Editing a nanobody against an Arthrobacter EthD domain-containing protein

The target, an EthD domain-containing protein from an unclassified Arthrobacter: MPTSIYFVQTNAVGGEDEEFNHWYDNVHLPEILQIPGFVAAQRFEFDAEATTAPAPDYRYVAVYEVEGSGAEAAAALRRAIPLLQMSETLDASRSLVLYKAITDRIVAP

The starting nanobody, numbered sequentially along its chain: EVQLQESGGGLVQAGGSLRLSCAASGRIYDIDYIGWFRQAPGKEREFVAEIILSSGDTYYADSVKGRFTISRDNAKNTVYLQMNSLKPEDTAVYYCAAYTIYPKFKLYWGQGTQVTVSS

Predicted structure:
């Protein structure tokens, strides 16, 4: 059970979504999951057909589950980032936020 | 727009010492971290040491802890790697990196300096 999540909001460089998603799914996620403390990941895309909400600033979200110390995981990520295979299709504007768990995982009966 | 120049590499016998320098120029006020990385022939580049420019805090790979020290000279915009008790497995090209992660990712590499440790 995770102690924290990294909540990462991103966009592709305009018109580059296919290459961006290919890189993210096949290169980026596997590399992140080798960093100490990172134990699972799932990616999401804004679902315009399922909602009347205005389009968000970021089309894509990656949720990374972290076990152990969030502070240690953040430092490990920082030191690994220069070594990652980054894509030019990742827009430079992004949000990267660590949230700690404040409940256990609660499931529907 | 950041330029990095490494120097101080060379040939040294096992047990010896070297001091590497990384001189930074350009728009350096946008940079949060400076680190040393190394790449041995046929291997992937790996983390060696890092200094956080705002706090002076330092971090080291387990393989070099106690032997290597990263430091900076604010007046010269230069970061150093003091390498003591060198071993043949420390042989590699050493690269300086300057980087920022948030809010935007920036990463600059130097050209590298060769360190060769003979037995």
């Amino acid at each position: 059970m995770p102690t924290s999540i990294y909540f990462v909001q991103t966009n592709a460089v305009g018109g580059e979504d296919e290459e961006f998603n290919h890189w993210y799914d096949n290169v980026h996620l596997p590399e992140i999951l080798q960093i100490p403390g990172f134990v699972a990941a799932q990616r999401f895309e804004f679902d315009a057909e399922a909602t009347t909400a205005p389009a968000p600033d970021y089309r894509y979200v990656a949720v990374y589950e972290v076990e152990g110390s969030g502070a240690e995981a953040a430092a490990a990520l920082r030191r690994a980032i220069p070594l990652l295979q980054m894509s030019e299709t990742l827009d430079a504007s992004r949000s990267l936020v660590l949230y700690k768990a404040i409940t256990d995982r609660i499931v529907a009966p | 727009e950041v330029q990095l120049q490494e120097s101080g590499g060379g040939l040294v016998q096992a047990g010896g010492s070297l001091r590497l320098s990384c001189a930074a120029s350009g728009r350096i006020y946008d940079i949060d971290y400076i680190g040393w990385f190394r790449q041995a022939p046929g291997k992937e580049r790996e983390f060696v040491a890092e200094i956080i420019l705002s706090s002076g805090d330092t971090y080291y790979a387990d393989s070099v802890k106690g032997r290597f020290t990263i430091s900076r000279d604010n007046a010269k915009n230069t970061v150093y790697l003091q390498m003591n008790s060198l071993k043949p497995e420390d042989t590699a090209v050493y690269y300086c990196a300057a980087y920022t992660i948030y809010p935007k990712f920036k990463l600059y590499w130097g050209q590298g300096t060769q360190v060769t440790v003979s037995s």

All structures and binding effects here are computed predictions, not laboratory measurements.

1. Q: In the binder's CDR1 loop, Y33 rests against the target's R78. What does Y33N do? A: Computed binding goes down, so the starting design stays. N33 only grazes R78, probably because a short amide cannot cover an arginine the way a ring can.

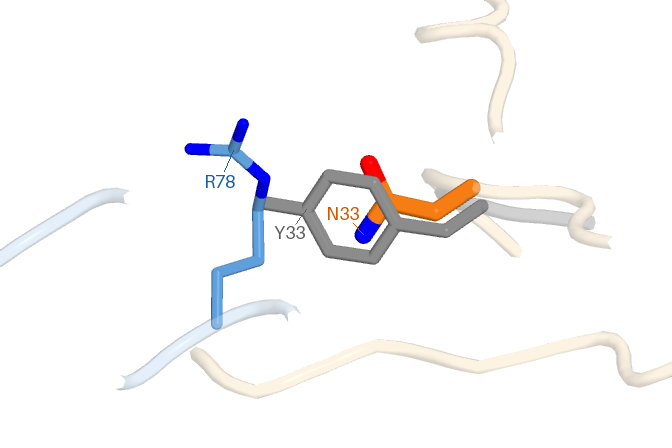
Y33N beside target R78, with the old side chain gray, the new one orange and target residues blue. These views use one predicted model apiece and draw its polar contacts as dashes; a bond that most other predictions lack is treated as absent in the text.

2. Q: The binder's I101, in CDR3, contacts the target's helix at R78 and I81. How does I101L fare? A: It is predicted to be tolerated, without gain, and is not kept. Leucine meets the same residues, suggesting that either hydrophobic shape fits.

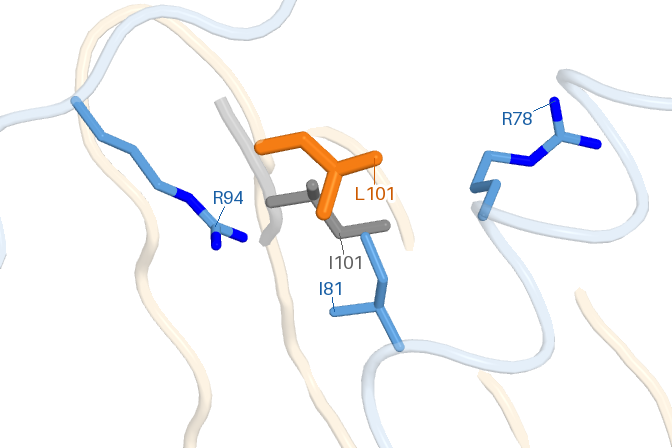
I101L with target R78, I81 and R94.

3. Q: Next in CDR3, Y102 lies against S95 on a target strand. What about Y102H? A: The ranking hardly moves, and tyrosine stays. Histidine keeps the S95 contact, reaches target L96 and hydrogen-bonds to its backbone, but these additions bring no clear predicted benefit.

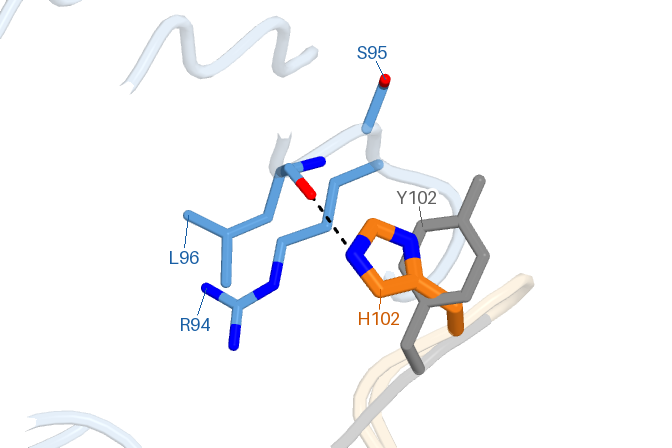
Y102H with target R94, S95 and L96.

4. Q: CDR3's P103 just brushes the target's A92 and R94. What happens with P103R? A: A large predicted gain makes this the best design so far. R103 forms a backbone-to-backbone hydrogen bond with target R94. The binder's I101 gains a backbone hydrogen bond to R94 too, while Y102 pairs backbones with target L96 and leans against it. Proline lacks a backbone NH and restricts a loop's shape, so removing it probably lets CDR3 align with the target strand. That may matter more than arginine's charge.

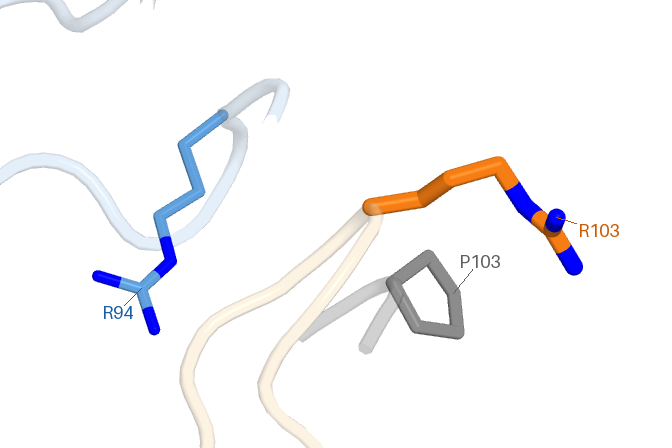
P103R beside target R94.

5. Q: With the binder's Y102 now touching target L96 and bonded to its backbone, how does Y102I compare? A: It ranks far lower and is dropped. The backbone bond survives, but the side-chain contact goes. Since histidine was tolerated earlier, a flat ring may suit this spot better than a branched chain.

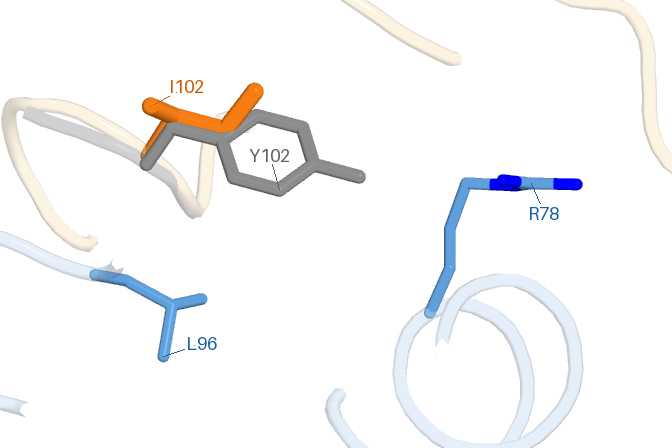
Y102I with target R78 and L96.

6. Q: The binder's Y33 contacts target R78, I52 in CDR2 skims it, and Y99 in CDR3 sits against target P82. What if Y33P, I52W and Y99T come together? A: The calculation strongly disfavors the set, which is discarded. It cannot place the binder reliably, so there are no new contacts to interpret. Losing both rings from the helix may hurt, but no single edit can be blamed.

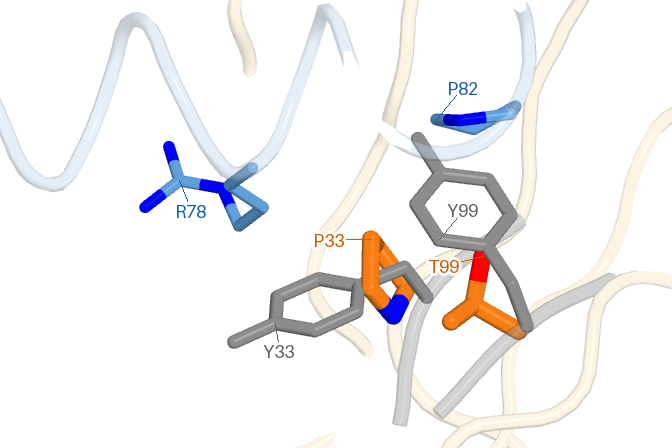
Y99T and Y33P laid onto the earlier design's pose, with target R78 and P82.

7. Q: E50, in the binder's CDR2, lies against target R78 and forms a salt bridge with it. What does E50Y do? A: It brings a large predicted loss, so glutamate stays. No dependable binding pose emerges. Tyrosine removes the negative charge and adds bulk, and both could contribute.

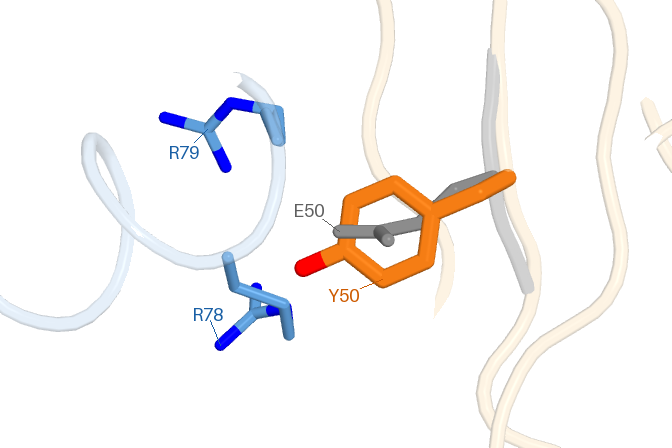
E50Y laid onto the earlier design's pose, with target R78 and R79.

8. Q: CDR3's F105 nestles among the target's I81, M86 and R94, and pairs backbones with A92. How does F105L rank? A: About level, and it is not adopted. Leucine loses I81 but keeps the rest, suggesting that a ring is optional here.

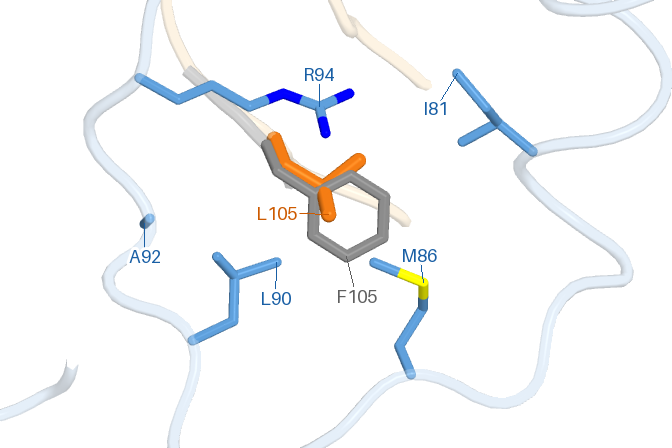
F105L with target I81, M86, L90, A92 and R94.

9. Q: Back at the binder's Y33, against target R78, what comes of Y33F? A: Computed binding goes up, giving a new best design so far. Phenylalanine still covers R78, so the contacts do not explain the gain. Alongside Y33N, it suggests that the ring is useful and the hydroxyl unnecessary.

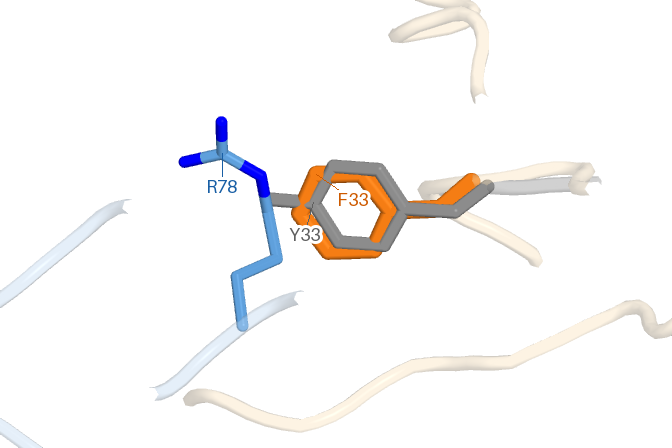
Y33F beside target R78.

10. Q: The binder's F105 still touches target I81, M86 and R94. What about F105M? A: Predicted binding is essentially unchanged, and phenylalanine stays. Methionine keeps those contacts and the A92 backbone bond, and also reaches target L90. The site seems to accept several sizeable hydrophobic side chains.

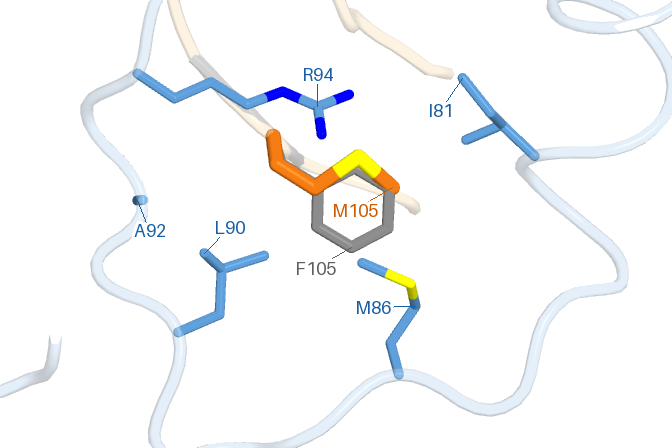
F105M with target I81, M86, L90, A92 and R94.

11. Q: The binder's E50 bridges to target R78, R103 bonds to the R94 backbone, and F105 fills the space by I81 and M86. What follows from E50R, R103P and F105G together? A: The combination is predicted to be very damaging and is set aside. Its pose is uncertain. Placing a positive charge near R78, restoring proline and removing a hydrophobic side chain are all plausible causes, which this trial cannot separate.

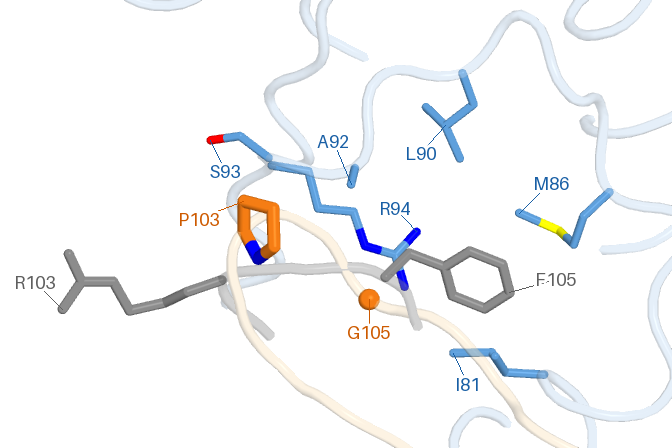
F105G and R103P laid onto the earlier design's pose, with target I81, M86, L90, A92, S93 and R94.

12. Q: The binder's I101 now contacts target R78, I81 and L96, with a backbone hydrogen bond to R94. How does I101Y fare? A: It ranks about the same, so isoleucine remains. Tyrosine adds target L77, and the binder's I52 settles against R78. However, the R94 bond disappears and the binder's Y102 loses its side-chain contact with L96, so gains and losses may cancel.

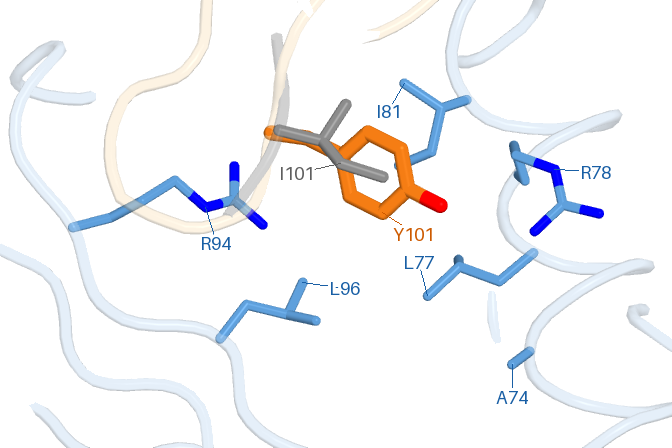
I101Y with target A74, L77, R78, I81, R94 and L96.

13. Q: What does E50N do, at the binder's salt bridge to target R78? A: It ranks lower and is not kept. N50 makes only glancing contact with target R78 and R79. The binder's Y59 picks up target A75, and Y99 hydrogen-bonds to the R78 backbone, apparently without making up the loss. Both neutral replacements rank below glutamate, which points to the charge pair as important.

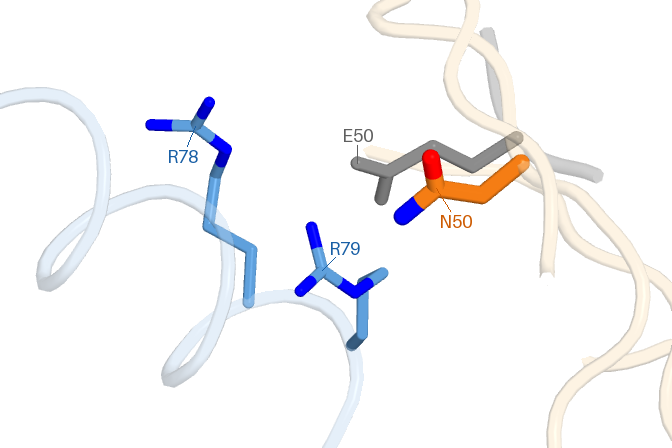
E50N with target R78 and R79.

14. Q: CDR2's Y59 lightly touches target R78 and R79, CDR3's K104 grazes A92 and R94, and F105 sits against I81, M86 and R94. What do Y59D, K104V and F105Y do together? A: They are predicted to be advantageous, and all are carried into the best design so far. D59 forms a salt bridge with target R79, V104 rests on A92, and Y105 keeps phenylalanine's contacts, though the binder's I101 loses L96. Adding an acid and removing a lysine plausibly suits this arginine-rich surface, but no edit can take the credit alone.

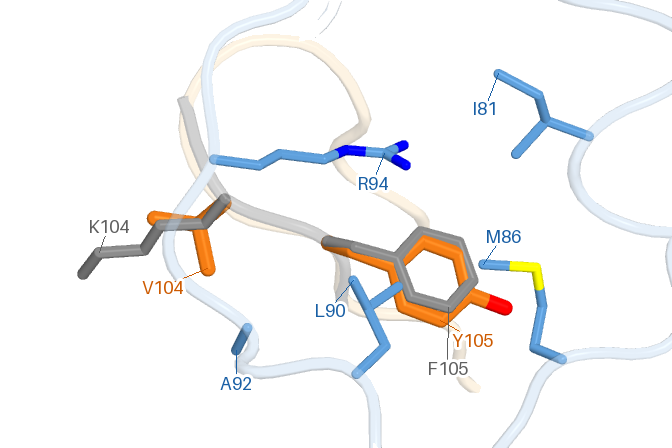
F105Y and K104V with target I81, M86, L90, A92 and R94.

15. Q: The binder's D59 pairs with the charge of target R79. How does D59S compare? A: The calculation finds little difference, and aspartate stays. Serine hydrogen-bonds to R79, and the binder's I101 regains target L96. A small polar partner seems sufficient, so the salt bridge does not look essential.

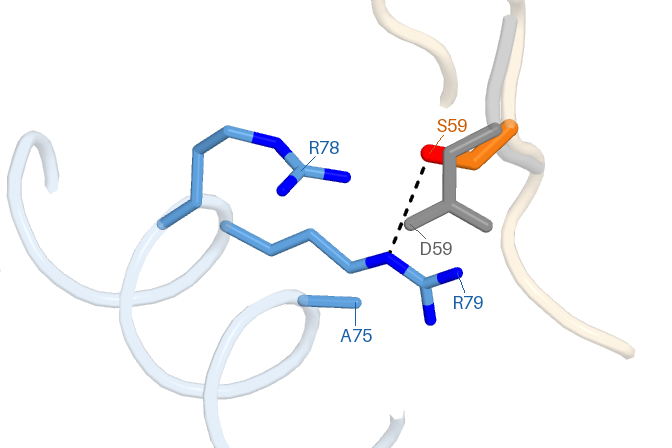
D59S with target A75, R78 and R79.

16. Q: The binder's F33 covers target R78, Y99 meets P82, and Y102 touches L96 and bonds to its backbone. What happens with F33E, Y99W and Y102R? A: Computed binding falls sharply, and the edits are discarded. E33 forms a salt bridge with R78, while W99 bonds to the R78 backbone and contacts target I81 and P82. But the binder's E50 loses R78, Y105 loses I81, and R102 gives up L96, merely brushing target R94. The new contacts seem to displace more useful ones, though the edits' separate effects are unknown.

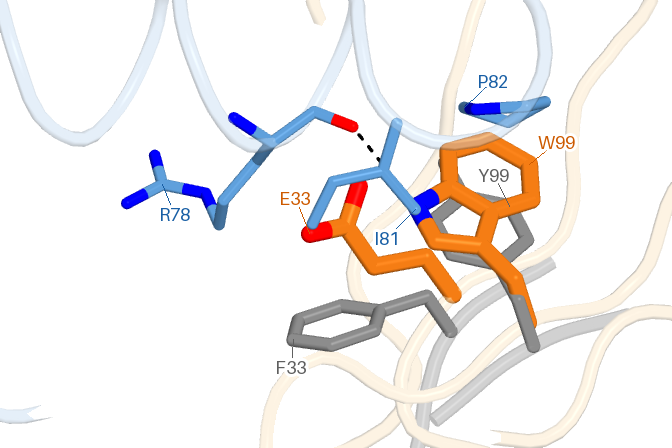
Y99W and F33E with target R78, I81 and P82.

The best design overall comes from trial 14. It carries Y33F, Y59D, P103R, K104V and F105Y, and ranks far above the start, with a confidently predicted interface.

Its sequence: EVQLQESGGGLVQAGGSLRLSCAASGRIYDIDFIGWFRQAPGKEREFVAEIILSSGDTDYADSVKGRFTISRDNAKNTVYLQMNSLKPEDTAVYYCAAYTIYRVYKLYWGQGTQVTVSS

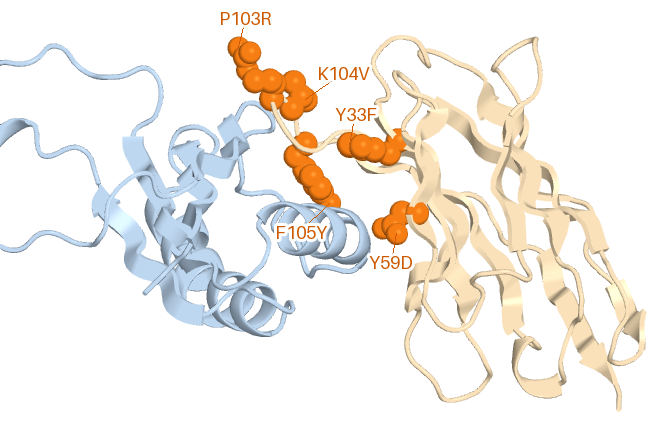
The final complex, with the target pale blue, the binder pale orange and the side chains that differ from the start as orange spheres.

What does this target want from a binder? The predictions favor a CDR3 whose backbone can hydrogen-bond to the target's A92, R94 and L96, with no proline at binder position 103. Along that loop they favor a hydrophobic residue at 101, a ring at 102, and a sizeable hydrophobic or aromatic side chain at 105. Valine at 104 fits, though it is never tested alone.

On the target's helix, R78 is best served by phenylalanine at binder position 33 and glutamate at 50, while R79 accepts aspartate or serine at 59. The binder's F37, R45, F47, Y99, L107 and W109 cover target R79, P82 and L83 in the model, but their individual importance is untested. The predictions argue against asparagine at 33, isoleucine at 102 and giving up the acid at 50, and they do not reward extra contacts for their own sake.